The target was an inorganic diphosphatase from the Terrabacteria group.

Target sequence (residues unprefixed): MENYLGKRVNVIIDRPLGSNHPKYNLIYTLNYGYIPNTISGDGKEFDCYIIGEFEPLKKYEGYVVAIIKRENDVEDKLVVCREFNKYNKDQIKSLVEFQERFFKSQVVTMIK

Starting antibody Fv (heavy chain H:, light chain L:, each numbered sequentially): VH: QVQLQQSGAELVKPGASVKLSCKASGYTFTIYPTNWVRQRPEQGLEWIGWILPVMGQIQYNEKFKGKATLTTDTSSSTAYMQLSRLTSEDSAVYFCARIDQDDGMDYWGQGTLVTVSA VL: DIVMTQSPATLSVTPGDRVSLSCRASQSLGRFLHWYQQKSHESPRLLIKYIKARESGIPSRFSGSGSGSDFTLSINSVEPEDVGVYYCQNDLVLPLTFGAGTKLELK

In silico complex, binder last:
């Protein structure tokens, strides 16, 4: 997972900014999606949060700037934006809290 | 090891109620939705609903509103489904299943047979 | 409600055959399509999630493909243990819905 930090990726958004999750009582305060054709050790495409964008999107190209590591180990998430070093761990944690507050998770960045 | 252990078979009369249980082990019960799925004889699968303790959220298939009531006991990691006003059409195997967010139902209980007979 | 239509209803095969099971959704699902296998007298088992991602422990002979509203489960060399019913499932919106299943049986 950590080998994705710093990589440029293409993201398909399936939860646009401002949308309701169709199954959970959850409003997306950012764009959320997945990186096509990526395979974790268990075959799943990686999910990711897009930060630093303020319009709903359909797709996005950016850099992996953080990993959200959940204690249940099957649900690690990537964090993608256009700029390195713009957001620290606390800022990233705040941006993803709308969903991550329901889990026990840690933010891992390139700067430990 | 993740496991969902369901309660034993039920034989009940029309008009009665039954409460089925699904005991989870090997994972953090409160952060995964527990789904309930019906399979009538020689038929496919029907989603009844789910309960997700961490968000305090319960969702029902409209078809089963008023029929099924979902609850949990988080201290025992157990999900419950009460089926009320039973008729012969409710005779089926009832499964519980864990869902991992949007990743599908990755672990299933063994099923509980409910037979409604006059 | 999203209607999931599977075909054929029954597929009779010989071990070693390459087979394809069809699933069509009544609207686009994006990637939120999963496949399950149910053997006789057993609970369903998740085979493939997100159209093509094999679940842990699933043999490589199983593969998924498709997009939008048309999906295929392929078995590139059927084994006798693959006998059972295969269900596709909408996971895009509630209610979660399953197809009627394709029964895979030996000739």
């Amino acid at each position: 997972m950590e080998n994705y930090l710093g990589k440029r990726v293409n993201v398909i958004i399936d939860r646009p900014l401002g949308s309701n999750h169709p199954k959970y009582n959850l409003i997306y305060t950012l764009n959320y999606g997945y990186i096509p054709n990526t395979i974790s050790g268990d075959g799943k495409e990686f999910d990711c949060y897009i930060i630093g964008e303020f319009e709903p999107l359909k797709k996005y190209e950016g850099y992996v700037v953080a990993i959200i590591k959940r204690e249940n180990d099957v649900e690690d998430k990537l964090v993608v934006c256009r700029e390195f070093n713009k957001y620290n761990k606390d800022q990233i944690k705040s941006l993803v809290e709308f969903q991550e507050r329901f889990f026990k998770s840690q933010v891992v960045t390139m700067i430990k | 090891q993740v496991q969902l252990q369901q309660s034993g078979a039920e034989l009940v009369k029309p008009g009665a109620s039954v409460k089925l249980s699904c005991k989870a082990s090997g994972y953090t019960f409160t952060i995964y939705p527990t789904n309930w799925v019906r399979q009538r004889p020689e038929q496919g699968l029907e989603w009844i609903g789910w309960i997700l303790p961490v968000m305090g959220q319960i969702q029902y298939n409209e078809k089963f509103k008023g029929k099924a009531t979902l609850t949990t006991d988080t201290s025992s990691s157990t999900a419950y489904m009460q089926l009320s006003r039973l008729t012969s059409e409710d005779s089926a195997v009832y499964f519980c299943a864990r869902i991992d967010q949007d990743d599908g139902m990755d672990y299933w209980g063994q099923g509980t047979l409910v037979t409604v007979s006059a | 409600d999203i209607v999931m239509t599977q075909s054929p209803a029954t597929l009779s095969v010989t071990p070693g055959d390459r087979v394809s099971l069809s699933c069509r959704a009544s609207q686009s699902l994006g990637r939120f399509l999963h496949w399950y296998q149910q053997k006789s007298h057993e609970s369903p088992r998740l085979l493939i999630k997100y159209i093509k991602a094999r679940e842990s422990g699933i043999p490589s002979r199983f593969s998924g493909s498709g997009s939008g509203s048309d999906f295929t489960l392929s078995i590139n060399s059927v084994e006798p243990e693959d006998v059972g019913v295969y269900y596709c499932q909408n996971d895009l919106v509630l209610p979660l819905t399953f197809g009627a299943g394709t029964k895979l049986e030996l000739k």

All structures and effects were computed rather than measured, with each effect drawn from a comparison of predicted interfaces.

## Design 1

L:S56A with L:V93I was predicted to leave binding essentially unchanged. Position L:56 in CDR-L2 made no consistent target contact as serine or alanine. In CDR-L3, the slightly larger L:Ile93 rested against the target's Pro22 as valine had. A salt bridge from L:Lys52 to Glu45 disappeared without evident cost. The starting antibody remained the running best.

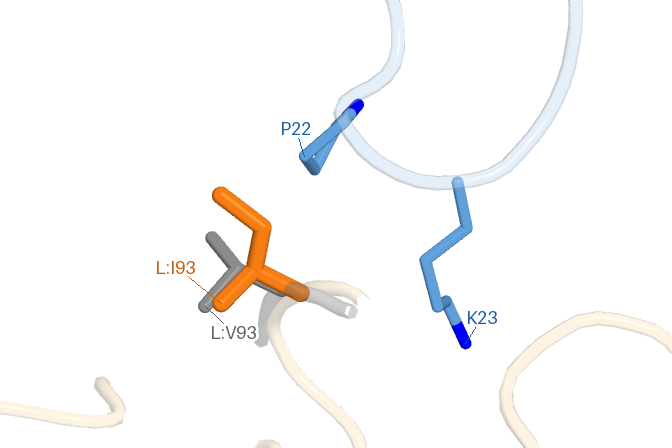
L:V93I near Pro22 and Lys23, with the old side chain gray, the new one orange and target residues blue. In every panel, a dashed line is a polar contact in that particular model; the text follows the consensus of the predictions, so the two can differ.

## Design 2

The replacements H:D102M and L:D91W sharply diminished predicted binding. H:Asp102 in CDR-H3 had formed salt bridges with Arg15 and Lys23 and a hydrogen bond to His21. L:Asp91 in CDR-L3 had held Lys23 through a salt bridge and a backbone hydrogen bond. The variant could not be placed reliably, probably because hydrophobic side chains left these positive charges without partners.

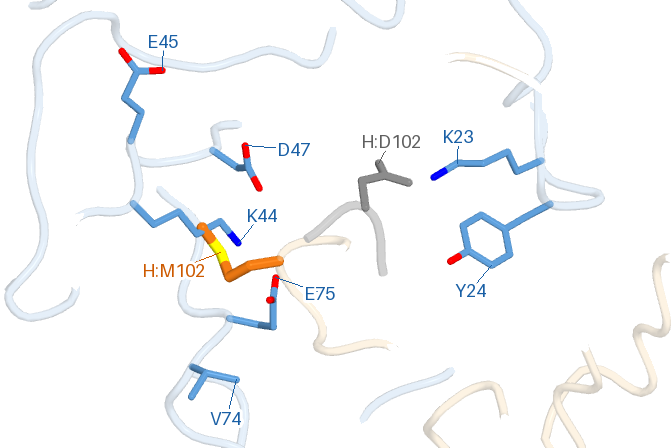
H:D102M laid onto the earlier design's pose, with Lys23, Tyr24, Lys44 and Asp47 among the target residues.

## Design 3

Two CDR-L2 replacements, L:Y50E and L:A53F, were predicted to boost binding. L:Glu50 kept tyrosine's contact with Lys44 and added a salt bridge to it. L:Phe53 lay against both Lys44 and Glu45, whereas alanine had reached only the lysine. Elsewhere, H:Gln101 lost a hydrogen bond to Arg70, and L:Arg31 came close to the like-charged Lys44. Either charge pairing or wider surface coverage could have outweighed these costs. This became the running best.

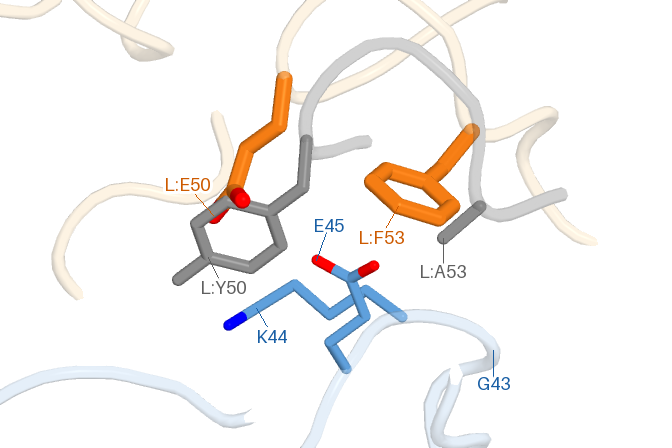
L:A53F and L:Y50E beside Gly43, Lys44 and Glu45.

## Design 4

Predicted binding fell steeply with H:D100S and L:D91Y, and the pair was dropped. H:Asp100 in CDR-H3 had no persistent target contact in the running best, whereas L:Asp91 paired with Lys23. No dependable pose emerged. The likelier cause was the exchange of that charge partner for a bulky aromatic, as in design 2, though the serine may have contributed.

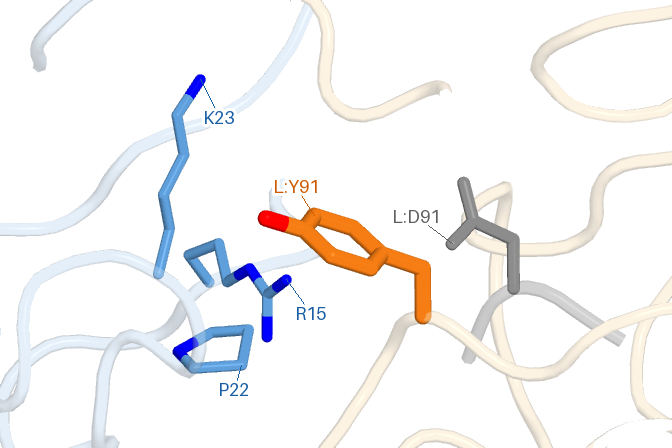
L:D91Y near Arg15, Pro22 and Lys23.

## Design 5

H:Y32F and H:V54F together were predicted to diminish binding. H:Tyr32 in CDR-H1 had touched and hydrogen-bonded to Asp73, while phenylalanine, lacking the hydroxyl, contacted Val74 instead. In CDR-H2, H:Phe54 met the target's Phe102 just as valine had. The pair seemed to give up a polar interaction without gaining much from the larger ring, and it was not kept.

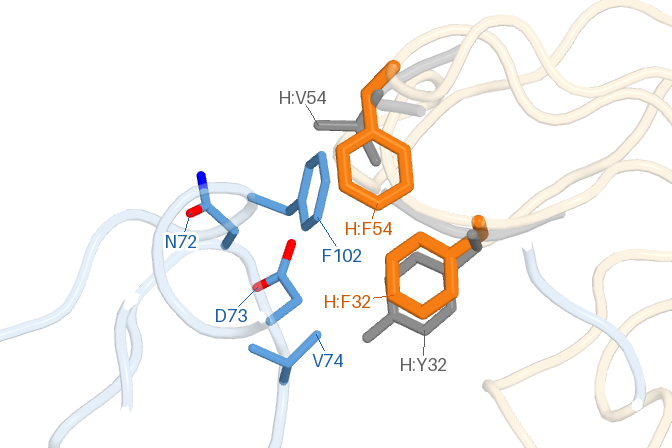
H:Y32F and H:V54F with Asn72, Asp73, Val74 and Phe102.

## Design 6

Combining L:L92M and L:V93I in CDR-L3 made no appreciable difference to predicted binding. Leucine and methionine at L:92 both only grazed Pro22 and Lys23, and L:Ile93 again preserved the Pro22 contact. This edge of the interface appeared to tolerate conservative changes without rewarding them. Design 3 stayed the running best.

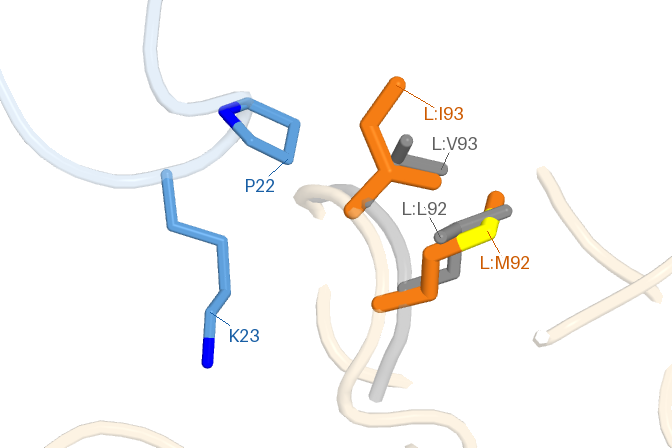
L:V93I and L:L92M next to Pro22 and Lys23.

## Design 7

A large predicted loss of binding followed H:Y32I and H:D102Q. Isoleucine could not reproduce the hydrogen bond from H:Tyr32 to Asp73. Glutamine could still form hydrogen bonds, but lacked the charge with which H:Asp102 had engaged Arg15 and Lys23. The modelled pose was uncertain. Polarity alone may not have sufficed at H:102, although the two replacements could not be separated.

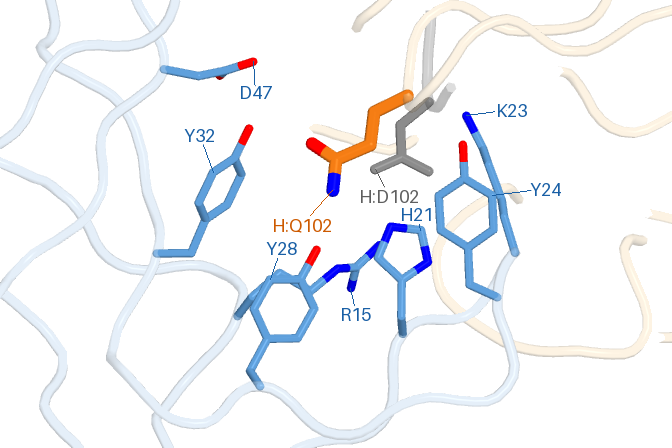
H:D102Q among target residues including Arg15, His21 and Lys23.

## Design 8

L:K49Y plus L:V93W was predicted to diminish binding greatly. The framework residue L:Lys49 had formed a salt bridge with Asp42 and a hydrogen bond to its backbone, and L:Val93 had sat against Pro22. The variant found no convincing placement. Tyrosine removed the charge facing Asp42, and tryptophan may have been too large for a site that accepted valine and isoleucine.

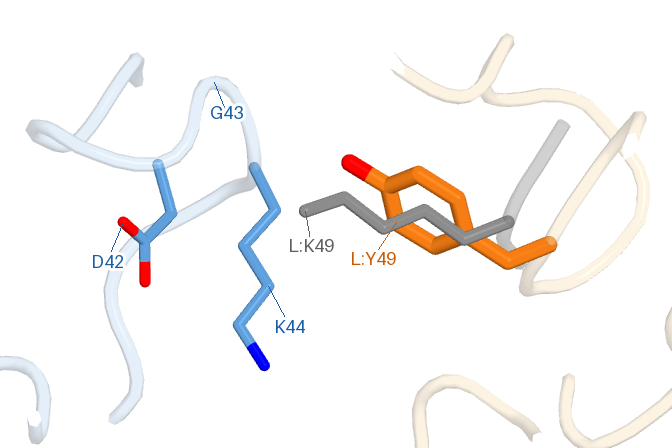
L:K49Y by Asp42, Gly43 and Lys44.

## Design 9

With H:M55V and L:R31W, predicted binding was far weaker. H:Met55 in CDR-H2 had spanned Tyr24 and Phe102, a reach that valine probably lacked. L:Arg31 in CDR-L1 had formed salt bridges with Asp14 and Asp47 and leaned on Tyr34. Tryptophan removed its repulsion with Lys44 but offered the aspartates no countercharge. Without a reliable pose, either loss remained a plausible cause.

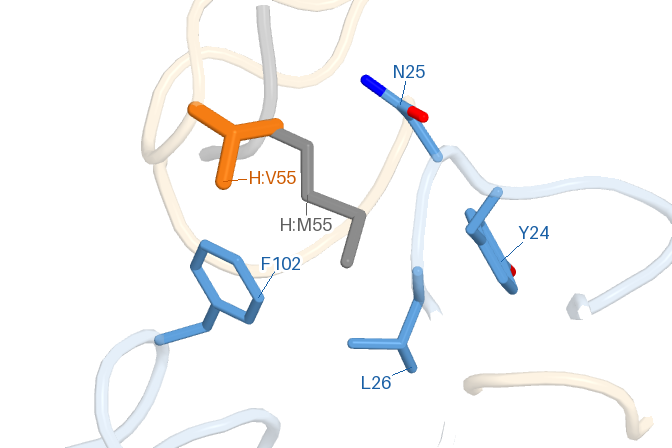
H:M55V near Tyr24, Asn25, Leu26 and Phe102.

## Design 10

L:F32M and L:L94P were predicted to diminish binding, and neither was retained. L:Phe32 in CDR-L1 had covered Asp14 and Arg15, but methionine merely brushed Lys23. L:Pro94 in CDR-L3 kept leucine's contact with Lys23. Although L:Arg31 gained a salt bridge to Glu45, H:Asp102 lost Arg15, and hydrogen bonds from H:Gln57 to Lys23 and H:Gln101 to Tyr24 vanished. These heavy-chain losses suggested that the whole interface had shifted.

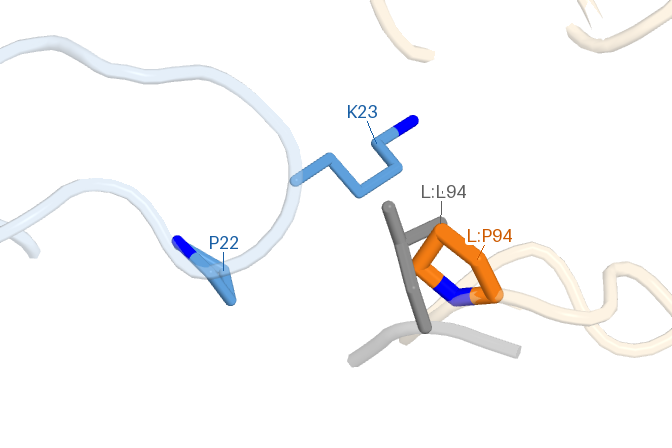
L:L94P alongside Pro22 and Lys23.

## Design 11

H:Q101F, paired with the reversion L:E50Y, was predicted to boost binding. In CDR-H3, H:Phe101 retained the backbone hydrogen bond to Tyr24, which required no particular side chain, and added ring contacts with His21 and Tyr24. L:Tyr50 gave up the salt bridge to Lys44 but still lay against it. L:Phe53 now reached Ile39, and L:Arg31 no longer crowded Lys44. The added nonpolar contact plausibly drove the gain, and the salt bridge appeared dispensable. This design became the running best.

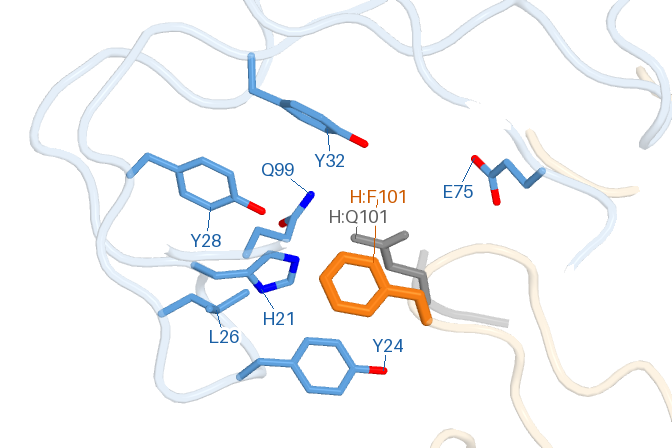
H:Q101F among target residues including His21, Tyr24, Leu26 and Gln99.

## Design 12

The pair H:P33L and L:K52R heavily diminished predicted binding. H:Pro33 in CDR-H1 had nestled against Tyr24, while L:Lys52 in CDR-L2 had only skimmed Glu45. No trustworthy pose was obtained. Since arginine preserved the charge at a marginal contact, the more likely explanation was that leucine disturbed the loop's shape or its close fit around Tyr24.

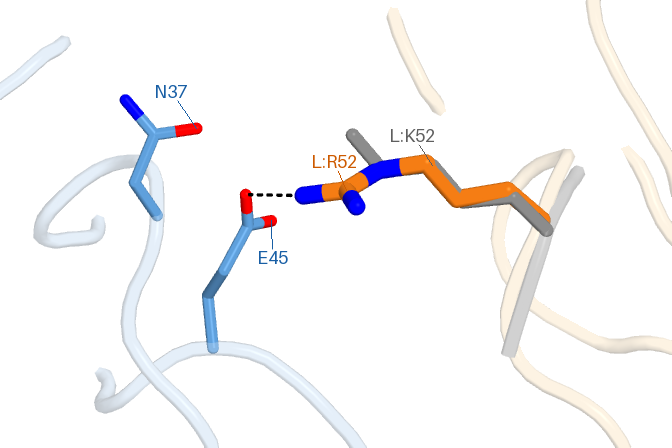
L:K52R near Asn37 and Glu45.

## Design 13

Binding was predicted to diminish with L:Y50W and L:F53Y. L:Trp50 lost tyrosine's contact with Lys44 and made only glancing contact with Glu45 and Asp47. L:Phe53 had covered Ile39, Gly43, Lys44 and Glu45, but L:Tyr53 touched only Glu45, to which it hydrogen-bonded. L:Lys49 also lost its bond to the Asp42 backbone. The new hydrogen bond apparently did not repay the lost fit against this target loop, and design 11 stayed the running best.

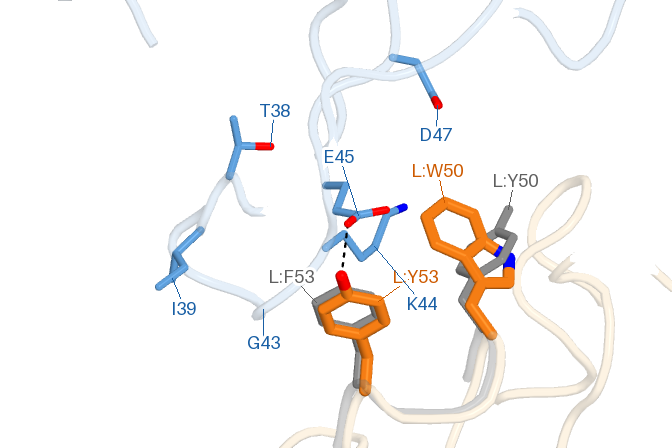
L:F53Y and L:Y50W with target residues including Ile39, Lys44, Glu45 and Asp47.

## Design 14

H:D102W with L:Y50Q was predicted to diminish binding severely. Tryptophan put a large neutral ring where H:Asp102 had engaged Arg15, His21 and Lys23, and glutamine removed the ring that L:Tyr50 had laid against Lys44. The variant's placement was unresolved. Position L:50 had already accommodated the similarly sized glutamate, so the lost charge at H:102 was the stronger suspect.

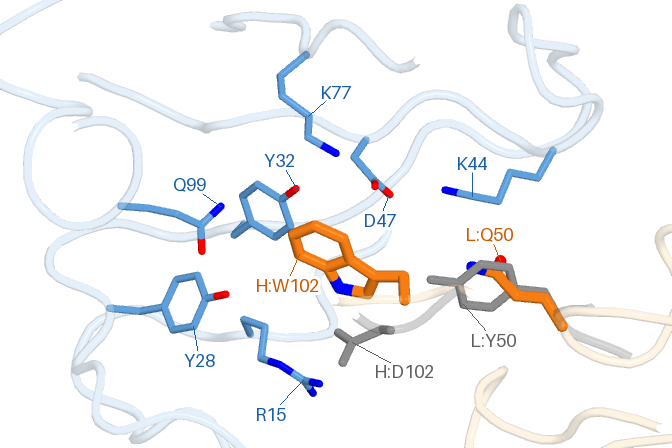
H:D102W and L:Y50Q with target residues including Arg15, Lys44 and Asp47.

## Design 15

For H:L52Q and L:F53L, the prediction was a major drop in binding. H:Leu52 in CDR-H2 had pressed against Tyr24, which the polar glutamine scarcely reached. L:Leu53 kept Glu45 but lost Ile39, Gly43 and Lys44, and H:Gln57 lost its hydrogen bond to the Lys23 backbone. Loosening separate patches at once probably explained the size of the effect.

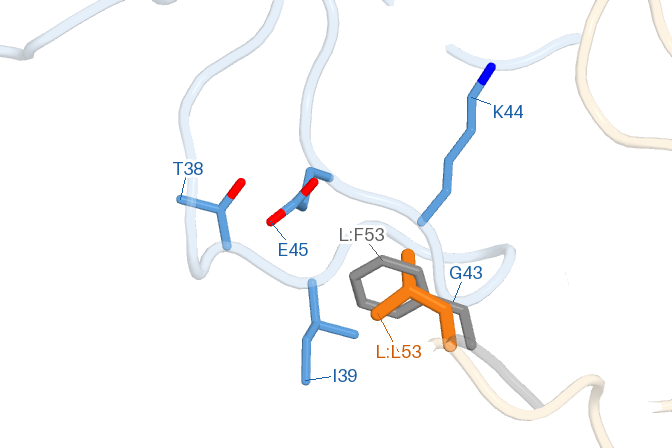
L:F53L by Thr38, Ile39, Gly43, Lys44 and Glu45.

## Design 16

H:Q57L and L:L94E greatly diminished predicted binding. H:Gln57 in CDR-H2 had touched Tyr24 and hydrogen-bonded to the backbone of Lys23 and Asn25, which a leucine side chain could not do. L:Leu94 had rested on Lys23. Glutamate might in principle have paired with that lysine, but no credible pose formed to show it.

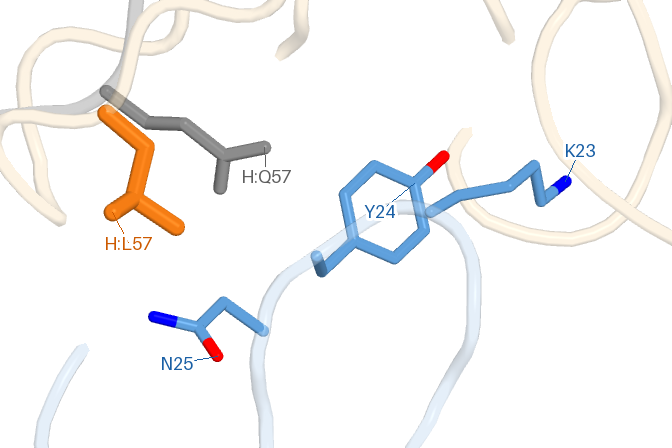
H:Q57L beside Lys23, Tyr24 and Asn25.

## Design 17

Two CDR-H2 replacements, H:V54Y and H:Q57L, were predicted to diminish binding markedly, and were discarded. Tyrosine added bulk where H:Val54 had met Phe102, while leucine again removed the amide that bound the target backbone. The complex could not be modelled with confidence. A large loss with different partner replacements pointed toward H:Gln57 mattering, although it was never changed alone.

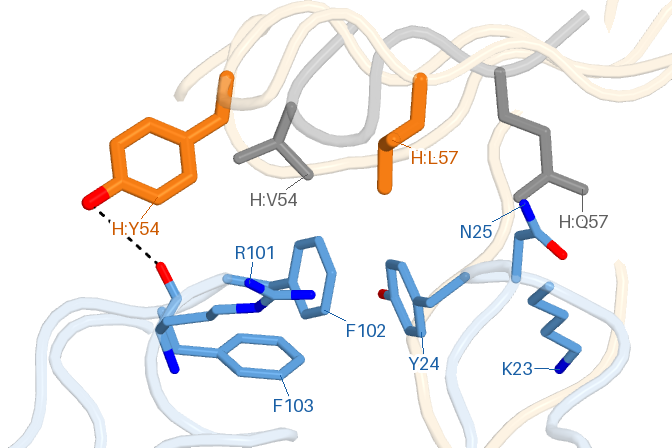
H:Q57L and H:V54Y with target residues including Lys23, Tyr24, Asn25 and Phe102.

## Design 18

H:D100L together with L:L92T was predicted to boost binding. Where H:Asp100 had made no lasting contact, leucine settled against Val74 and Phe103. L:Thr92 stayed at the fringe of Pro22 and Lys23, like the leucine before it. H:Phe101 left His21 but gained Gln99, Phe103 and a backbone hydrogen bond to Lys23, while L:Val93 lost Pro22. The contacts suggested that a better hydrophobic fit of CDR-H3 was responsible, though neither replacement was tested alone. This became the running best.

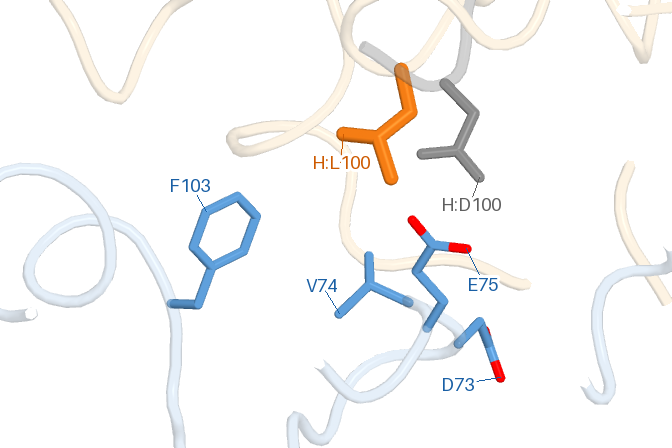
H:D100L near Asp73, Val74, Glu75 and Phe103.

## The final design

Design 18 was the overall best, with predicted binding far stronger than at the start and a moderately confident modelled interface. It carried H:D100L, H:Q101F, L:A53F and L:L92T, with L:50 back at tyrosine.

Final sequence: VH: QVQLQQSGAELVKPGASVKLSCKASGYTFTIYPTNWVRQRPEQGLEWIGWILPVMGQIQYNEKFKGKATLTTDTSSSTAYMQLSRLTSEDSAVYFCARILFDDGMDYWGQGTLVTVSA VL: DIVMTQSPATLSVTPGDRVSLSCRASQSLGRFLHWYQQKSHESPRLLIKYIKFRESGIPSRFSGSGSGSDFTLSINSVEPEDVGVYYCQNDTVLPLTFGAGTKLELK

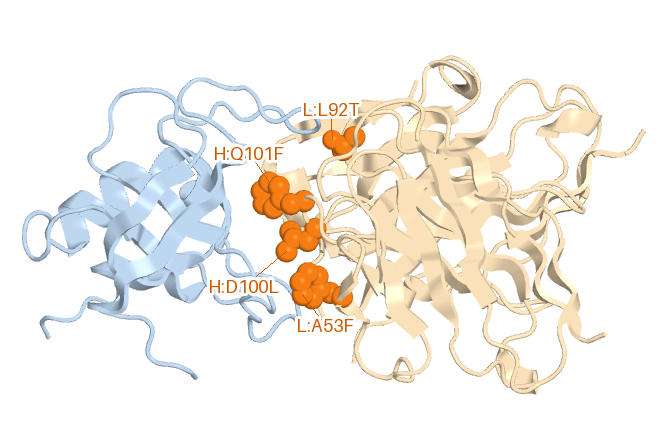
The whole final complex, with the target pale blue, the binder pale orange and side chains that differ from the start as orange spheres.

## What the target wanted

The predictions favored a nonpolar enclosure around the target's Tyr24, built from H:Pro33, H:Trp50, H:Leu52, H:Met55 and H:Phe101, with the amide of H:Gln57 bonding to the adjacent backbone. They also favored hydrophobic contact with the neighboring patch: H:Leu100 against Val74 and Phe103, and the compact H:Val54 against Phe102.

The charged surface called for matching charges. The better-predicted designs kept aspartate at H:102 for Arg15 and Lys23, aspartate at L:91 for Lys23, arginine at L:31 for Asp14 and Asp47, and lysine at L:49 near Asp42. Flat rings suited the flanks, with L:Phe32 over Asp14 and Arg15, and L:Phe53 along Ile39 and Gly43 to Glu45. Lys44 paired with H:Asp103 and accepted tyrosine or glutamate at L:50.

The predictions argued against neutralizing the charge partners at H:102, L:91, L:31 and L:49, removing the H:57 amide, or putting larger aromatics at H:54, L:50 and L:93. Conservative changes at L:56, L:92 and L:93 were tolerated. Because replacements always came in pairs, each single-position preference remained an inference. Overall, predicted binding improved when hydrophobic side chains filled underused positions while the central salt bridges stayed in place.